The binder, a nanobody, covered a patch of β-strands and adjoining loops on a DP-EP family protein from Shewanella. On this surface a threonine, a tyrosine and a leucine offered places to pack, among an aspartate, an asparagine and several lysines. All structures and outcomes here came from computation, not from experiment.

Target sequence: MTNKKLTVDVTVSGTPTNPVFHFNPETVTVTASDSKIYYLLNREQSLGLVLAGVVFPYNDQSPGSIVSDITSFKVKDAGYQLSVKDSNKNEGDIGMCLLLTNSDGEVFKSQDPQVKNRPTS

Starting binder sequence: QVKLQESGGGLVQPGGSLRLSCASSVPLSTILSMGWYRQAPGKQRELVAGILNSGYTQYADSVKGRFTISRDDAKNTVFLQMNSLTTEDTAVYYCNAHVLRDDDVYEYWGQGTQVTVSS

Co-folded model of the target and the binder:
């Protein structure tokens, strides 16, 4: 049984200058090919931030690397939703961070949301 | 238009139990997350319990061990079993869902059901 649609709730605590990001679940294991991960930012626990994108600060982005399994992302609902497409072609742990912004245009980078590709068969 | 209909609220004595139901007008297979929030007068709305499409659940600390969220896909319904109720659990309880339609996710709220814990 494979699930092609994966969900992560995102909340933000702390202060406007020192936000703390929470992912629930803290780890996502992707087993289905061509999966999509939905990051859902809680409007009532966002500390005035919205999702703005994904960056890959640690991984080789060349063809065939684990980062190449992330084929696209989309920001929707004024930044309260971010979807990430994951081909899950390669086994490995994806090094990535989410980007968030406030109404002043300041950019914050989350910790790694812990996406693990584990292709089956 | 997705509709969420809560039921099962009411008046109960301390130590009692209630089961809330949230019926969805769409199959639960289209829903990424569902949850129960509550709001007491003068307080902010707070998450009580949530369940993701993966089956992963989460609970507010104040209800852990007393409340259980579950889903029944055949009935398109999510339940909140509330045991060992106290007066601090008195609130309006709202069902919430994030529904996936045509590659977009939409958030919906029910109208709420009152739970009153009083002797």
């Amino acid at each position: 049984m494979t699930n092609k649609k994966l969900t992560v709730d995102v909340t933000v605590s702390g202060t406007p200058t020192n936000p703390v990001f929470h992912f629930n679940p803290e780890t996502v294991t992707v087993t289905a090919s061509d999966s999509k991960i939905y990051y859902l930012l809680n409007r009532e626990q966002s500390l005035g931030l919205v999702l703005a994108g994904v960056v890959f600060p640690y991984n080789d982005q060349s063809p065939g690397s684990i980062v190449s399994d992330i084929t696209s992302f989309k920001v929707k609902d004024a930044g309260y939703q971010l979807s990430v497409k994951d081909s899950n072609k390669n086994e490995g742990d994806i090094g990535m961070c989410l980007l968030l912004t406030n109404s002043d245009g300041e950019v914050f980078k989350s910790q790694d949301p812990q996406v693990k590709n584990r292709p089956t068969s | 238009q997705v509709k969420l209909q809560e039921s099962g609220g009411g008046l109960v004595q301390p130590g009692g139990s209630l089961r809330l139901s949230c019926a969805s007008s769409v199959p639960l297979s289209t829903i990424l997350s569902m949850g129960w929030y509550r709001q007491a007068p003068g307080k902010q709305r707070e998450l009580v319990a949530g369940i993701l499409n993966s089956g992963y659940t989460q609970y507010a600390d104040s209800v852990k061990g007393r409340f259980t969220i579950s889903r029944d896909d055949a009935k398109n319904t999510v339940f909140l079993q509330m045991n060992s109720l106290t007066t601090e659990d008195t609130a309006v309880y709202y069902c919430n869902a994030h529904v996936l339609r045509d590659d977009d996710v939409y958030e919906y709220w029910g109208q709420g059901t009152q739970v009153t814990v009083s002797s």

Residues were numbered sequentially along each chain, without an antibody numbering scheme. Each mutant was made from, and compared with, the best design so far, called the working design.

The first change was N53H, in CDR2, where the asparagine hydrogen-bonded to target T7 and to the backbone of target K5. With this change, the complex was predicted to form far less readily. Histidine kept both bonds and added packing on K5, but binder Y56 stopped packing on target N24 and binder D103 lost its salt bridge to target K74. The larger ring may have disturbed the fit elsewhere.

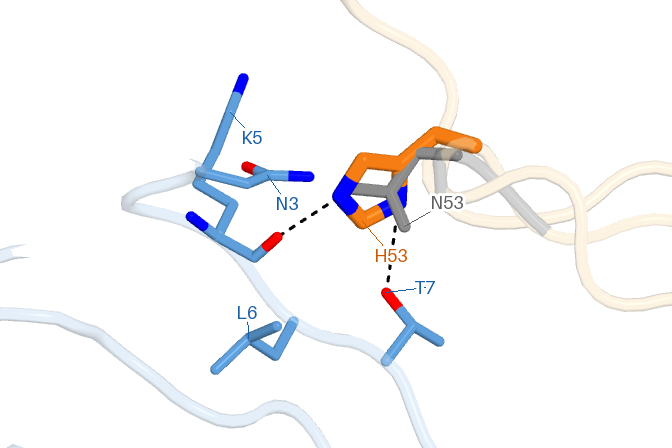
N53H near target K5 and T7, with the old side chain in gray, the new one in orange and target residues in blue. Throughout, dashed lines are the polar contacts of just the one model drawn; some don't hold up in repeat predictions, and the text doesn't count them.

V105W replaced a CDR3 valine that lay against target Y38 and Q81 and made a backbone hydrogen bond to Q81. The mutant showed greatly reduced predicted binding. It could not be placed reliably on the target, so its contacts were unknown. Tryptophan was probably too large for the space the valine filled.

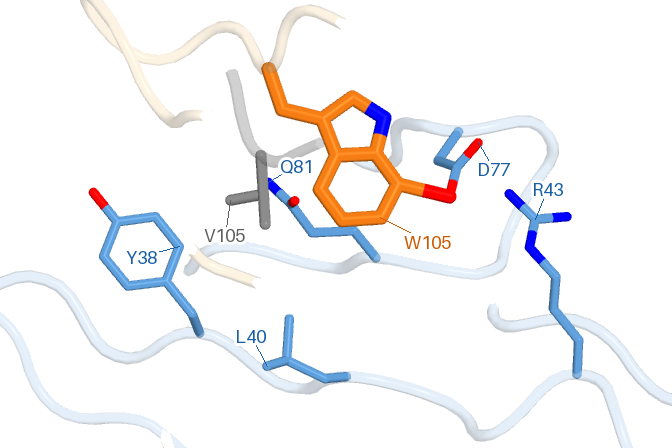
V105W with target Y38, L40 and Q81.

Y56D, in CDR2, replaced a tyrosine that hydrogen-bonded to target N24 and rested on N24 and P25. The change was predicted to make a tighter binder, and the mutant became the working design. The aspartate only grazed those two residues, so the contacts did not explain the gain.

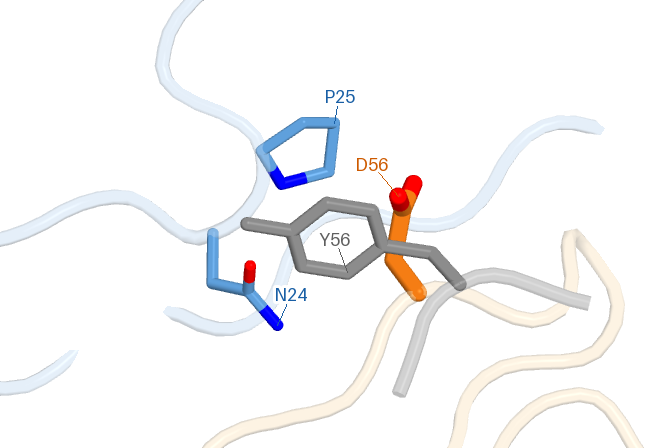
Y56D beside target N24 and P25.

S33R and Q58F were made together. In CDR1, S33 scarcely reached target D9 and L40, while Q58 in CDR2 hydrogen-bonded to target D9 and packed against N24. The modelled complex formed more readily, and both changes were kept. R33 made a salt bridge with D9 and lay along L40, and F58 packed against D9 and N24. Charge pairing and the broad aromatic surface could each have helped, but this mutant did not separate them.

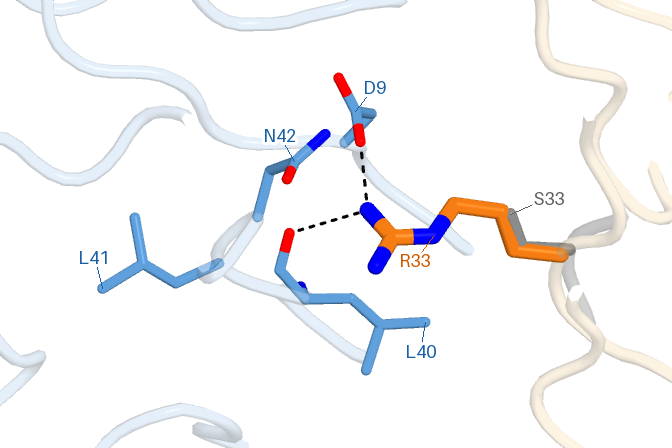
S33R with target D9, L40 and N42.

Next came R33K with V99Y. Binder R33 paired with target D9 and touched L40, whereas V99 in CDR3 had no lasting contact with the target. Predicted binding was about the same, and the working design was retained. Lysine reproduced both arginine contacts, and Y99 found no steady partner. Either long, positive side chain seemed able to serve opposite D9.

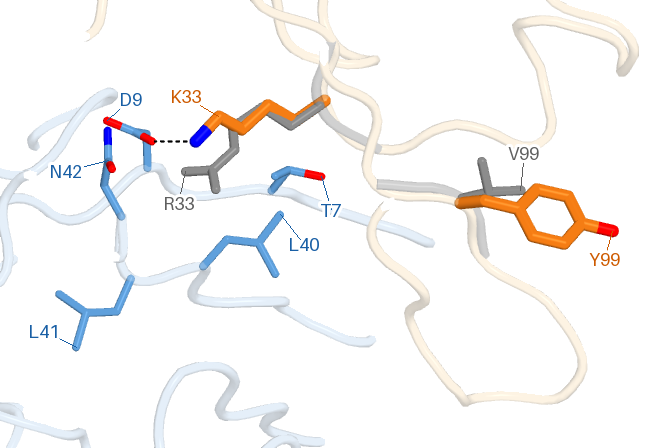
R33K and V99Y, shown with target T7, D9 and L40.

R33E changed the same arginine, the partner of target D9 and L40. The mutant was predicted to be a far looser binder than the working design. No dependable binding arrangement emerged. Glutamate would have faced D9 with a like charge, and repulsion in place of a salt bridge was the likely cause.

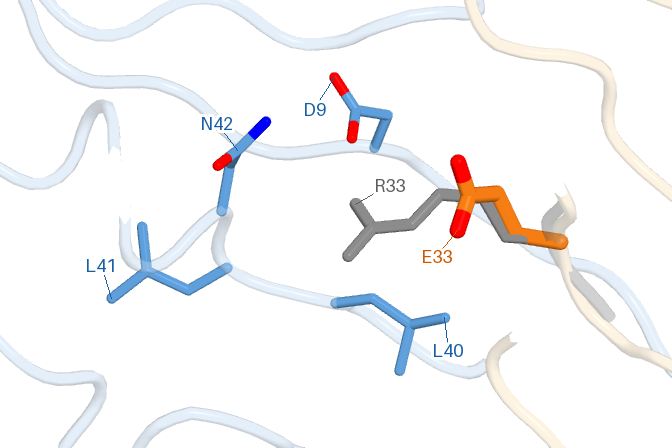
R33E laid onto the earlier design's pose, with target D9 and L40.

L52F altered a CDR2 leucine that sat against target T7. With phenylalanine there, the complex was expected to form far less readily. The ring packed on target P25 instead, and the binder shifted. Binder R33 came off target L40, and framework residues Y37 and R45 lost their packing and salt bridge, respectively, with target E44. The ring apparently could not fit as the leucine had.

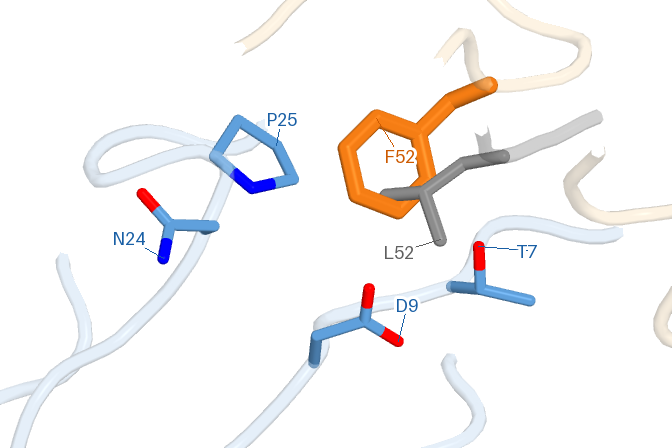
L52F among target T7, D9, N24 and P25.

F58L was combined with D103F. Binder F58 had packed against target D9 and N24, and D103 in CDR3 had formed a salt bridge with target K36. The mutant showed reduced predicted binding. L58 held only D9, and F103 just brushed K36, while binder L52 gained contact with D9 and binder L32 left target T7. Lost packing or the lost charge pair could have been responsible.

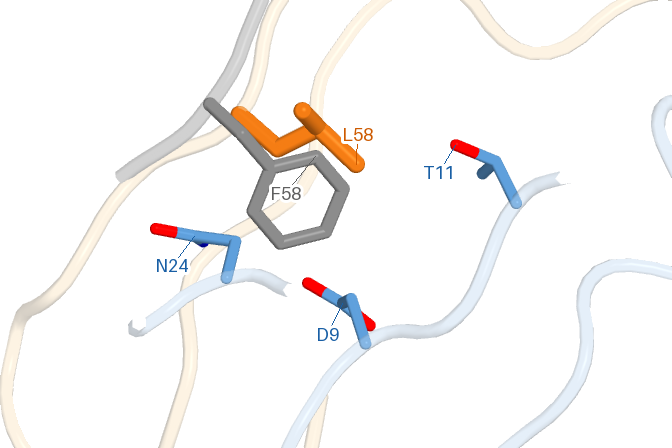
F58L with target D9, T11 and N24.

L32E and F58E replaced the CDR1 leucine that rested on target T7 and Y38 and the phenylalanine that covered target D9 and N24. Together they were predicted to give a much looser binder, one with no reliable position on the target. Two nonpolar side chains had become charged, which is costly to bury, and E58 may also have been repelled by D9. Neither change could be blamed alone.

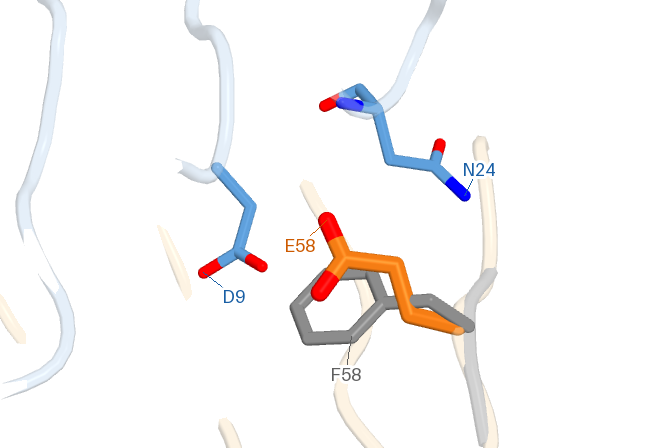
F58E laid onto the earlier design's pose, with target D9 and N24.

L32M was a single change at the leucine touching target T7 and Y38. The computed complex formed less readily. Methionine kept Y38 but traded T7 for target K5. Being nonpolar did not seem sufficient here, and the branched leucine probably fitted T7 better than a flexible, unbranched chain.

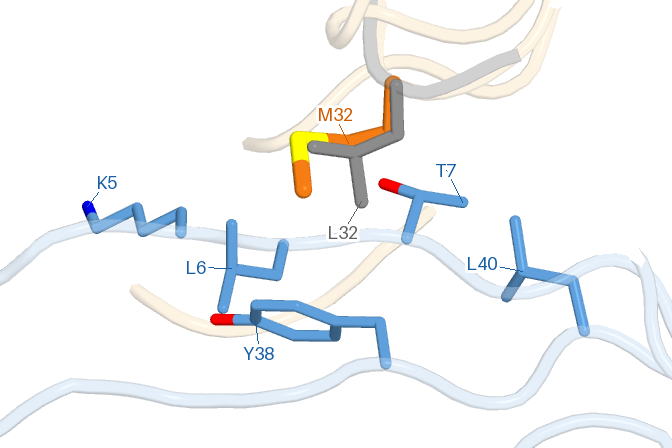
L32M with target K5, T7 and Y38.

L52F was then paired with D103S, changing the leucine on target T7 and the aspartate that bridged to target K36. This mutant showed sharply reduced binding in the prediction. F52 touched target T7, N24 and P25, and S103 made a backbone hydrogen bond to target K76. The binder shifted again, losing the same R33, Y37 and R45 contacts as with L52F alone. The phenylalanine was probably enough to account for the result, despite its wider reach.

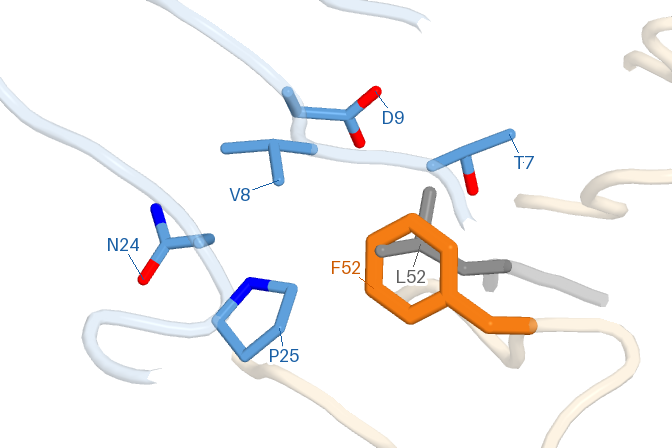
L52F with target T7, V8, D9, N24 and P25.

D103F was tried by itself, at the aspartate paired with target K36. It was predicted to make the binder neither tighter nor looser, and was not adopted. The ring made only glancing contact with target K36 and K76. The salt bridge therefore seemed dispensable, which pointed to F58L as the likelier cause of the loss when the two were combined.

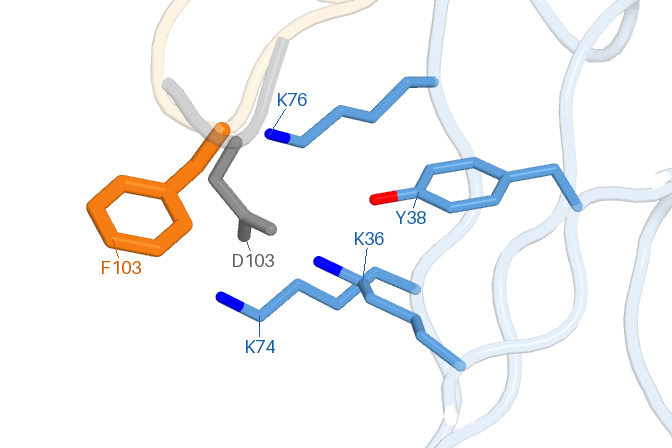
D103F near target K36, Y38, K74 and K76.

D104Y changed the neighbouring CDR3 aspartate, which formed a salt bridge with target K76. With tyrosine in its place, the complex was predicted to form less readily. Y104 hardly met K76, so a polar contact had apparently been given up with nothing to replace it.

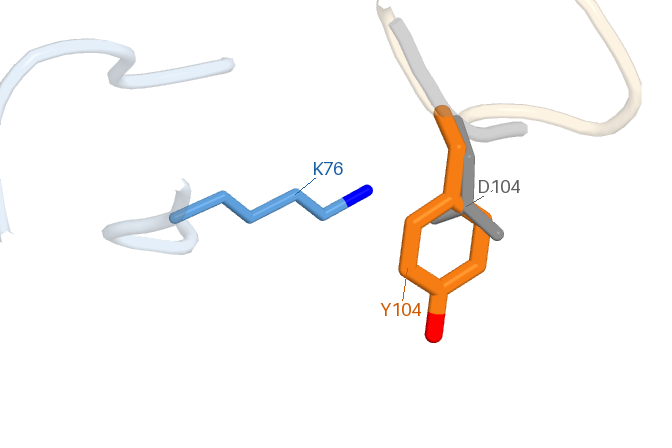
D104Y beside target K76.

L52S and T57I were both in CDR2, where L52 packed against target T7 and T57 skimmed target N24. The mutant showed much weaker modelled binding. S52 scarcely reached T7, and I57 had no stable contact. The binder moved, and its R33, Y37 and R45 lost the same contacts as in the L52F mutants. This suggested that leucine's size helped seat the binder, although a contribution from T57I could not be excluded.

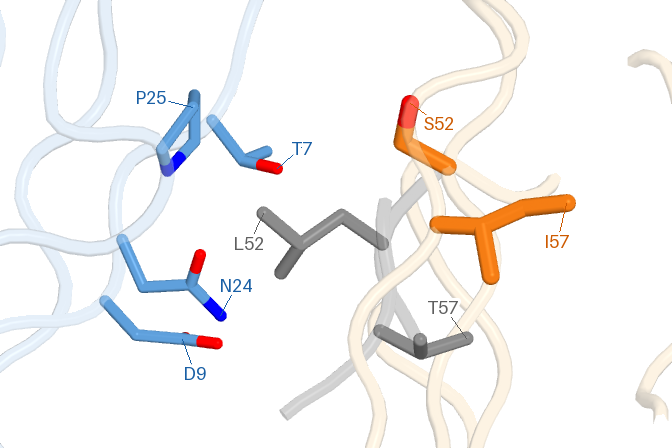
L52S and T57I with target T7, D9, N24 and P25.

F58Y came with L100N. Binder F58 lay on target D9 and N24, and L100 in CDR3 lay on target K5 and Y38. The pair was expected to make a looser binder than the working design. Y58 kept its packing and added a hydrogen bond to D9. N100 hydrogen-bonded to K5 and Y38 but no longer packed on Y38. The new bonds, which must compete with water, may not have repaid that lost nonpolar contact, though neither change was tested alone.

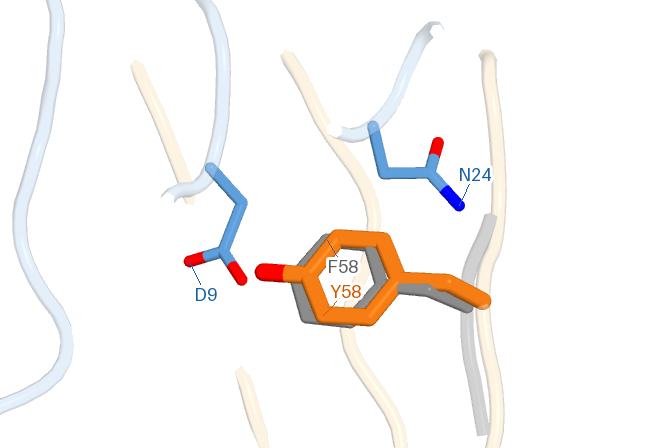
F58Y with target D9 and N24.

H98L and D104T were both in CDR3, where H98 packed against target L40 and D104 paired with target K76. The complex was predicted to form more readily, and both changes entered the working design. L98 spanned target T7 and L40, and T104 hydrogen-bonded to K76. The binder shifted, bringing its L47, F58 and V105 onto target N24, P25 and L40, respectively. Meanwhile its L32 left target Y38, its R33 left L40 and its Y37 left target E44. Leucine may have suited the T7 and L40 surface better while threonine preserved a polar link, but their shares of the gain were unknown.

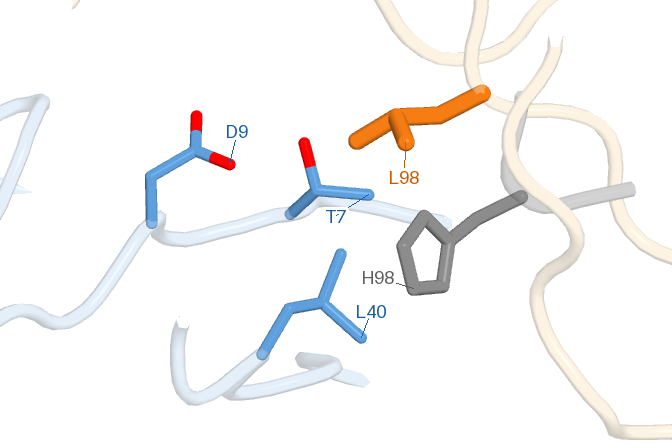
H98L with target T7, D9 and L40.

That mutant was the best design overall. It carried S33R, Y56D, Q58F, H98L and D104T, had a confidently modelled interface, and was predicted to bind far better than the starting nanobody.

Final binder sequence: QVKLQESGGGLVQPGGSLRLSCASSVPLSTILRMGWYRQAPGKQRELVAGILNSGDTFYADSVKGRFTISRDDAKNTVFLQMNSLTTEDTAVYYCNALVLRDDTVYEYWGQGTQVTVSS

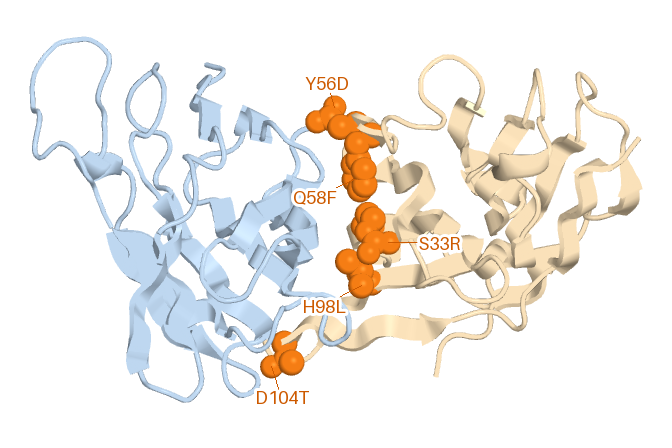
The whole final complex, with the target in pale blue, the binder in pale orange and the side chains that differ from the start as orange spheres.

The predictions favored medium-sized, branched nonpolar side chains over target K5, T7, Y38 and L40, supplied by binder L32, L98, L100 and V105. They also favored keeping leucine at binder position 52, although it was not among the final contacts. Around this packing, they favored arginine or lysine at binder position 33 to pair with target D9, and probably phenylalanine at 58 against target N24. Binder position 104 did best with a small polar residue able to bond to target K76, and position 56 did better with aspartate than tyrosine, for unclear reasons. Binder D103 ended up paired with target K36, K74 and K76, though it had been replaceable earlier.

The predictions disfavored a negative charge facing target D9, larger rings at binder positions 52, 53, 104 and 105, and methionine at 32. Mutants that put polar residues in place of binder L32, L52 or L100 also fared worse, each alongside a second change. Overall, the predictions favored a close nonpolar fit and a well-placed positive charge over simply adding contacts.